# Editing a nanobody against an FCP1 homology domain protein

The starting design is a 121-residue nanobody set against a helix and adjoining loop of an FCP1 homology domain-containing protein from an Opitutae bacterium.

Target: MGKLVTFDFDDTLTLPIKDAEGFWVSGGSVPNEKTIATMKEISARGHEIAIVTSRICTEGSKSRINMFVMEHELPVERDTMFTNKEWKADVLEEMGSVLHFDDDKEELERIEAKGISVVEVPHPPGPRR

Starting nanobody: DVQLQESGGGSVQAGGSLTLSCTASGLVSRIFMTGWYRQAPGKERELIATITRRGVITYKDSVQGRFIITRDNTGDNTKSTVTLQMNRLKPEDTAVYYCNTLDIGRPGSTWGQGTRVTVSS

The predicted pose of the binder on its target:
Amino acid sequence: MGKLVTFDFDDTLTLPIKDAEGFWVSGGSVPNEKTIATMKEISARGHEIAIVTSRICTEGSKSRINMFVMEHELPVERDTMFTNKEWKADVLEEMGSVLHFDDDKEELERIEAKGISVVEVPHPPGPRR
Amino acid sequence: DVQLQESGGGSVQAGGSLTLSCTASGLVSRIFMTGWYRQAPGKERELIATITRRGVITYKDSVQGRFIITRDNTGDNTKSTVTLQMNRLKPEDTAVYYCNTLDIGRPGSTWGQGTRVTVSS
């Protein structure tokens, strides 16, 4: 039986953009192809995928994430879970996540303390969300 | 697999309305998300509206407030119909419209053949 594997959105499934002069482009991002490929491999092994984000659940955030999901053919099986700026660990425990991908070390420490395995997604620092 | 059929395209004057339909058949229980795309002449195909299995709807800003996506979940588990009601059409809405689905747990998407919409000024 497949397990639930969860992914953060910002700076995990996306990467920040810099302009030609090396400054971060506010509000811009590109797909993180490496993380997306890993997600697809995990799904192909029979595991369920879900996105869990600390974003506030607004129409704009739902639109951006769902458009991204469709455009990149992400193998998600449920709507994105929004924690609305709260820590993810309790939500992930309630969801039954066994493995979580995130870029935020403090999130990962809290999640690991619940007994959930974690993967830190590396990226350069980008604009705050 | 899922088989897709688009319909409802045609010609209309600016300000008019059209309703497009996307009928999916086959393994429709595997569909997580259905999206409408359009491709204007010489342009890239763009995603303009989505609806998930649980009814979460999103729209591209250019169609927000004018287009309405809905899904008919009634009846038989072998068919699913997603519609796009297009109101207050503008000449820039002229395009071939496609629907596509995202199946649960499988990579890849399923494309329909498209339906042409022409909006004259």
């Amino acid at each position: 039986m497949g397990k639930l594997v969860t992914f953060d959105f910002d700076d995990t499934l996306t990467l920040p953009i810099k302009d030609a002069e090396g400054f971060w482009v506010s509000g811009g991002s590109v797909p993180n192809e490496k993380t997306i490929a890993t997600m697809k491999e995990i799904s192909a092994r029979g595991h369920e995928i879900a996105i869990v984000t600390s974003r506030i659940c607004t129409e704009g955030s739902k639109s951006r994430i769902n458009m991204f999901v469709m455009e990149h053919e992400l193998p998600v099986e449920r709507d994105t879970m929004f924690t609305n700026k709260e820590w993810k660990a309790d939500v992930l425990e309630e969801m039954g996540s066994v493995l979580h991908f995130d870029d935020d070390k403090e999130e990962l420490e809290r999640i690991e303390a619940k007994g959930i395995s974690v993967v830190e997604v590396p990226h350069p620092p980008g604009p705050r969300r | 697999d899922v088989q897709l059929q688009e319909s409802g395209g045609g010609s209309v004057q600016a300000g008019g309305s059209l309703t497009l339909s996307c009928t999916a058949s086959g393994l429709v229980s595997r569909i997580f998300m259905t999206g409408w795309y359009r491709q204007a002449p010489g342009k890239e195909r763009e995603l303009i509206a989505t609806i998930t299995r649980r009814g979460v709807i999103t729209y591209k800003d250019s169609v927000q407030g004018r287009f309405i996506i809905t899904r008919d979940n009634t009846g038989d588990n072998t068919k699913s119909t997603v519609t796009l009601q297009m109101n207050r059409l503008k000449p820039e809405d002229t395009a071939v419209y496609y629907c596509n689905t995202l199946d649960i747990g499988r990579p890849g998407s399923t494309w329909g053949q498209g339906t042409r919409v022409t909006v004259s000024s």

Numbering is sequential along each chain, not an antibody scheme. The nanobody's M33, Y37, L47 and T50 gather around the target's helical M70, while its F32 lies against target loop residues V76, E77 and R78. All structures and binding effects here are computed predictions, not measurements.

Edits are always to the nanobody, and each variant is compared with the incumbent, the best design so far.

## F32→R and T58→F

Q: What do F32→R in CDR1 and T58→F in CDR2 do?

A: The variant ranks far worse, with no reliable pose. F32 had rested on the target's V76–R78 and T58 on its S63 and N66; either edit could be responsible.

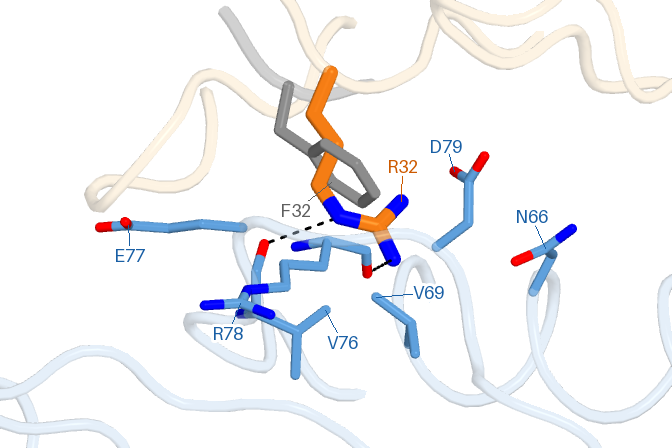
F32→R near target V76, E77 and R78, with the old side chain gray, the new orange and target residues blue. These views use one predicted model apiece and draw its polar contacts as dashes; the text goes by what most predictions agree on, which may be fewer bonds.

## M33→Y and V56→N

Q: How about M33→Y in CDR1 with V56→N in CDR2?

A: Predicted binding weakens sharply, and the placement becomes uncertain. Flexible M33 fitted against target N66, V69 and M70, where a rigid ring may not. V56, which touched target D79, could also matter.

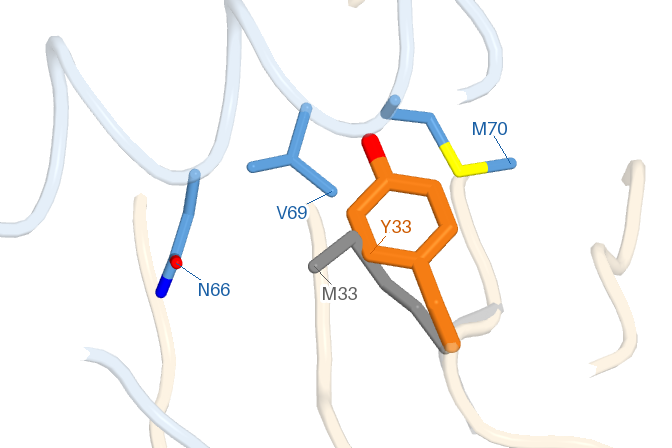
M33→Y overlaid on the earlier pose, by target N66, V69 and M70.

## F32→R and S109→E

Q: What if F32→R accompanies S109→E in CDR3?

A: This is expected to hurt badly, and no dependable pose emerges. Besides removing the aromatic ring, it puts an acid where serine hydrogen-bonded to target E73, possibly causing repulsion.

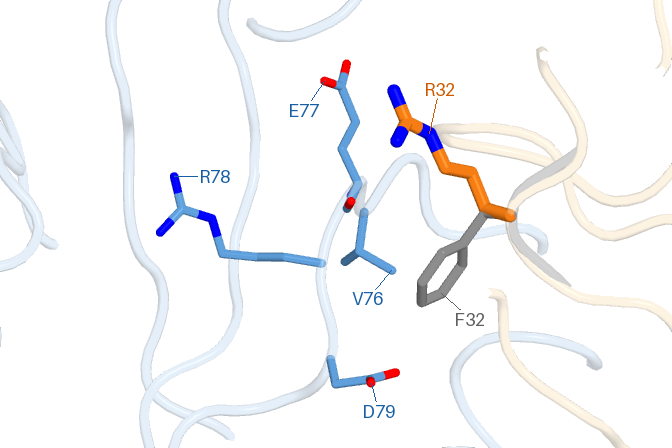
F32→R overlaid on the earlier pose, by target V76–D79.

## T58→S and N100→I

Q: How does T58→S fare with N100→I in CDR3?

A: It ranks better and becomes the incumbent. N100 only grazed target M70, whereas isoleucine packs against it, plausibly a better hydrophobic match. S58 keeps target S63 and trades N66 for M67. Nanobody V56 shifts from D79 to K62, and Y37 leaves M70.

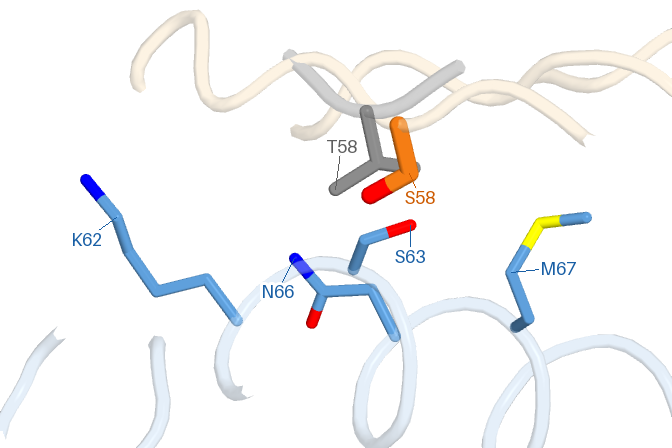
T58→S beside target S63, N66 and M67.

## S58→N and S109→H

Q: What follows from S58→N and S109→H?

A: The ranking is much worse, with no trustworthy pose. Larger side chains may disturb S58's fit against target S63 and M67, or S109's hydrogen bond to E73.

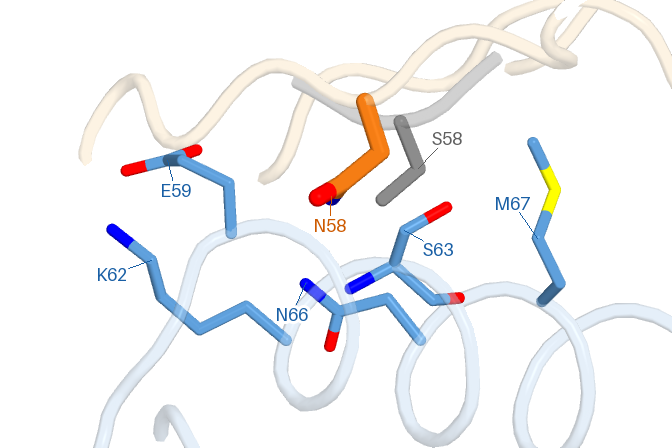
S58→N beside target S63 and M67.

## R54→E and L102→F

Q: What about R54→E in CDR2 with L102→F in CDR3?

A: The pair is predicted to weaken binding greatly, leaving the pose unresolved. Glutamate could repel target D79, which R54 touched, and phenylalanine could crowd leucine's place against V69, M70 and E73.

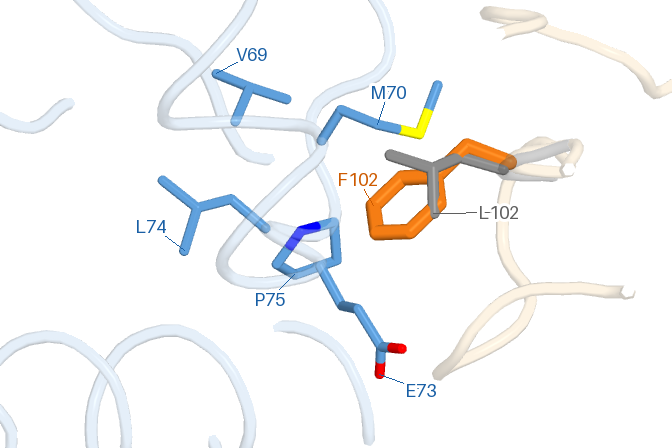
L102→F beside target V69, M70 and E73.

## F32→A and I104→K

Q: How does F32→A do alongside I104→K in CDR3?

A: It ranks worse. Alanine merely brushes target V76, giving up the ring's packing along V76–R78, a likely cost. K104 touches target E77 as isoleucine did, without a salt bridge. Nanobody G105 gains a backbone hydrogen bond to S43.

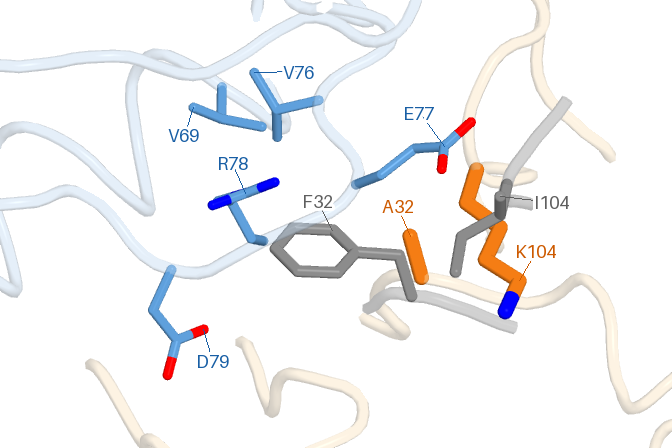
F32→A and I104→K near target V76, E77 and R78.

## L102→R and I104→L

Q: What comes of L102→R with I104→L?

A: They are expected to hurt considerably. R102 hydrogen-bonds to the target backbone at E73 and L74 but loses V69, suggesting that polar bonds poorly replace leucine's packing. L104 retains target E77, while nanobody V56 loses K62.

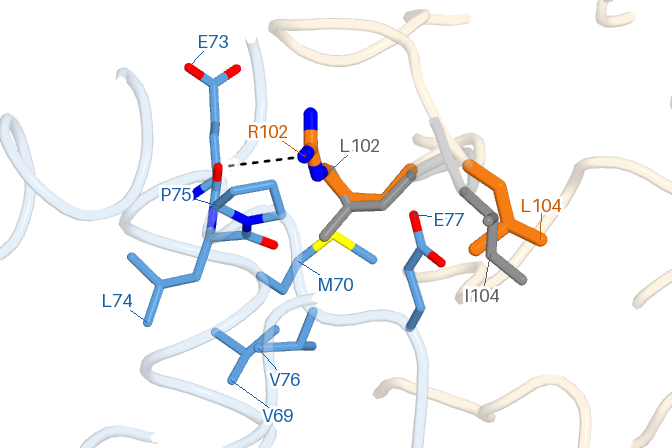
L102→R and I104→L near target V69, E73, L74 and E77.

## V56→D and G108→R

Q: What is the effect of V56→D with G108→R in CDR3?

A: The edits are predicted to strengthen binding, and both carry forward. Valine only packed against target K62; aspartate adds a salt bridge, the likeliest explanation, since R108 finds no stable partner. Nanobody T52, S58 and P107 also gain contacts, while F32 loses target E77.

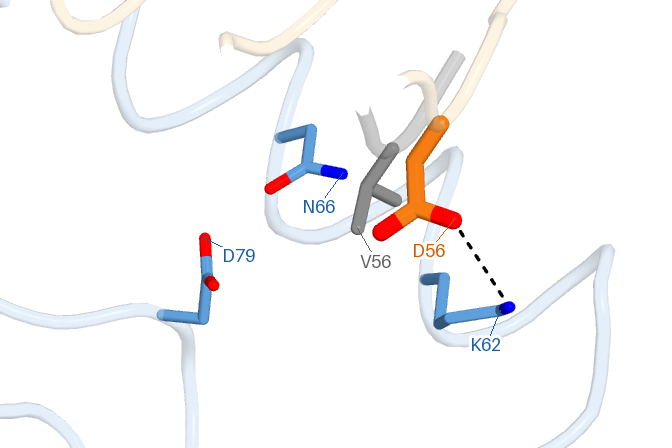
V56→D beside target K62.

## S58→D and L102→V

Q: And S58→D together with L102→V?

A: The variant ranks far worse and cannot be placed reliably. Aspartate may not fit where serine hydrogen-bonded to target S63, and the shorter valine may underfill the space against V69, M70 and E73.

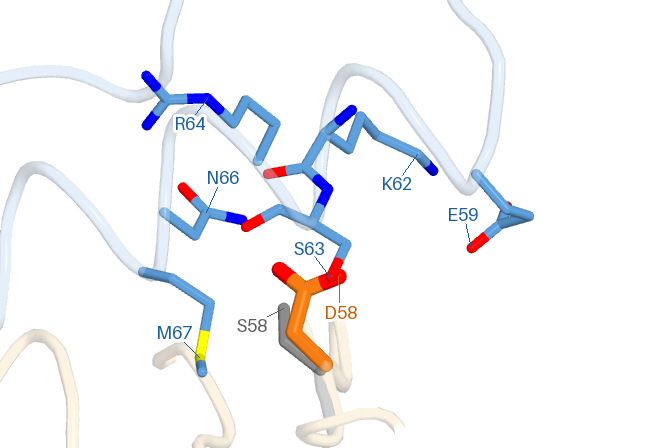
S58→D overlaid on the earlier pose, by target S63 and M67.

## D56→Y and I104→Y

Q: What do two tyrosines, D56→Y and I104→Y, bring?

A: Predicted binding is much weaker. Y56 hydrogen-bonds to target E59 and still touches K62, but the salt bridge is gone, perhaps outweighing those gains. Y104 keeps isoleucine's contact with target E77.

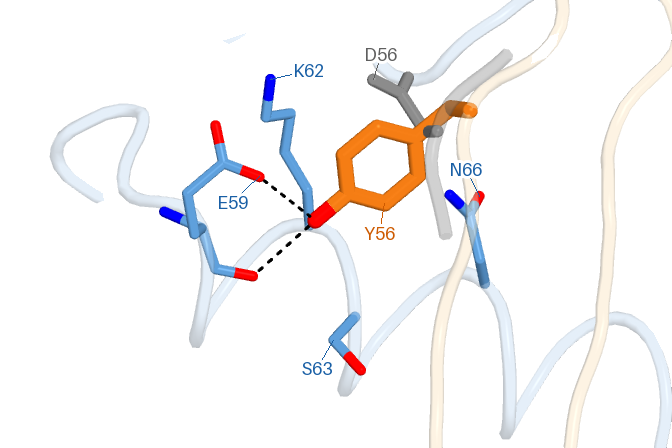
D56→Y near target E59 and K62.

## D103→L and R106→M

Q: How do the CDR3 edits D103→L and R106→M fare?

A: They are expected to help, and this variant becomes the incumbent. Position 103 has no lasting target contact before or after, and 106 only skims the region around target P75. Nanobody S109 regains a backbone hydrogen bond to E73, but the contacts do little to explain the result.

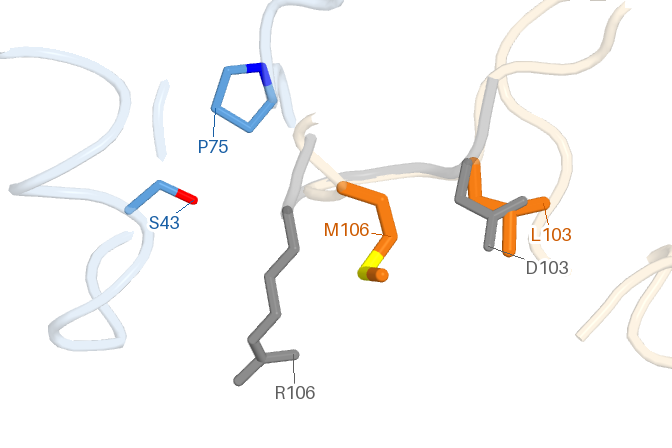
R106→M and D103→L, shown with target S43 and P75.

## G35→M and S58→H

Q: What happens with G35→M in CDR1 and S58→H?

A: The ranking is far worse, without a credible pose. Both add bulk where room may be scarce: G35 at the edge of target M70, and S58 against S63 and M67.

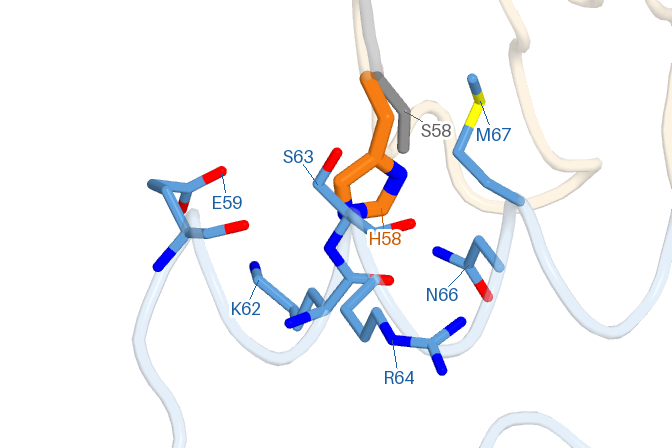
S58→H overlaid on the earlier pose, by target S63 and M67.

## T52→W and Y59→F

Q: How about T52→W and Y59→F, both in CDR2?

A: They are expected to hurt severely, and no convincing pose results. T52 lightly touched target N66, and Y59 grazed S63 and M67. Tryptophan's bulk is a plausible cause, though the lost tyrosine hydroxyl may contribute.

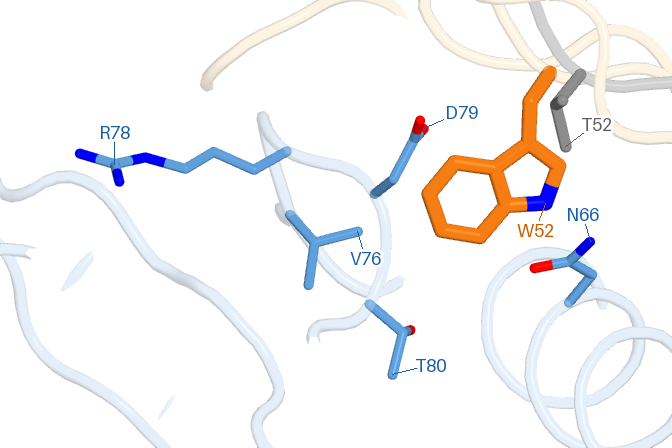
T52→W near target N66 and D79.

## T34→F and D56→K

Q: What does T34→F in CDR1 do with D56→K?

A: The pair is predicted to weaken binding markedly. Lysine replaces the salt bridge to target K62 with a like charge nearby, probably repelling it. Position 34 still just brushes target M70, and nanobody F32 loses D79.

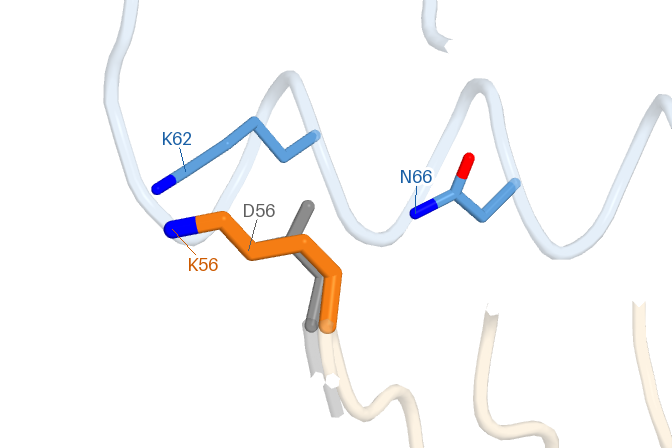
D56→K beside target K62.

## R54→H and P107→T

Q: What follows from R54→H with P107→T in CDR3?

A: The ranking hardly changes, so the incumbent stays. H54 replaces the salt bridge to target D79 with a hydrogen bond, while T107 keeps K40 and adds P75. The effects may be small or may cancel.

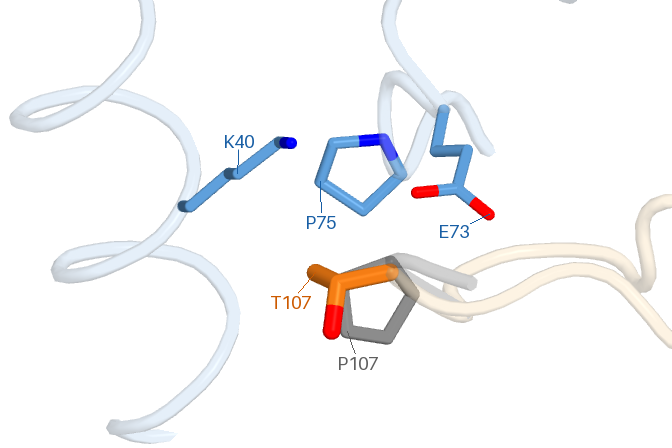
P107→T near target K40 and P75.

## T52→D and S109→Y

Q: How do T52→D and S109→Y fare?

A: Predicted binding is about level, and neither is kept. D52 turns a light touch on target N66 into a hydrogen bond. Y109 swaps serine's bonds to E73 for bonds to the V69 and L74 backbone. Nanobody G105 and R108 gain hydrogen bonds too, but T50 and L102 lose packing around M70, possibly offsetting this.

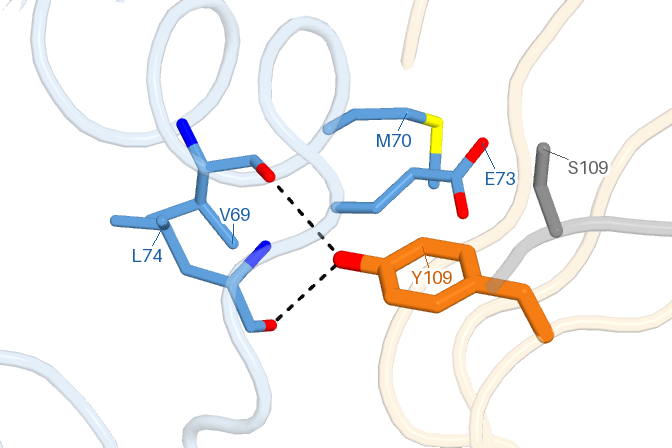
S109→Y near target V69, E73 and L74.

## The best design overall

The best design carries V56→D, T58→S, N100→I, D103→L, R106→M and G108→R. It ranks far better than the start, with a confidently modelled interface.

Final nanobody: DVQLQESGGGSVQAGGSLTLSCTASGLVSRIFMTGWYRQAPGKERELIATITRRGDISYKDSVQGRFIITRDNTGDNTKSTVTLQMNRLKPEDTAVYYCITLLIGMPRSTWGQGTRVTVSS

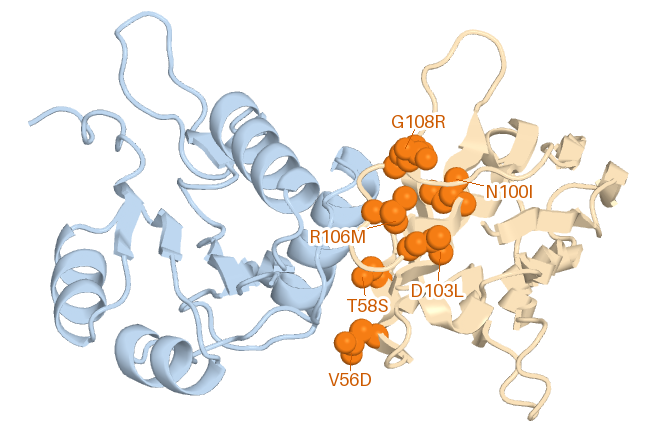
The final complex, target pale blue and nanobody pale orange, with side chains changed from the start as orange spheres.

## What this target wants

Because edits came in pairs, individual preferences are inferences. The predictions favor hydrophobic cover for target M70 and its neighbors, supplied by nanobody M33, L47, T50, I100 and L102, with F32's ring against the V76–D79 loop.

Around that core they favor an acid at nanobody position 56 facing target K62, a small serine at 58, and a hydrogen-bonding partner for D79 at 54, either arginine or histidine. In CDR3, I104 packs against target E77, G105 pairs its backbone with V76, and S109 bonds to E73, although tyrosine there is tolerated alongside D52.

The predictions argue against like charges facing target K62, E73 or D79, against bulk at nanobody positions 35, 52 and 58, and against replacing F32 or L102. Extra hydrogen bonds appear to be a poor trade for core packing or the K62 salt bridge.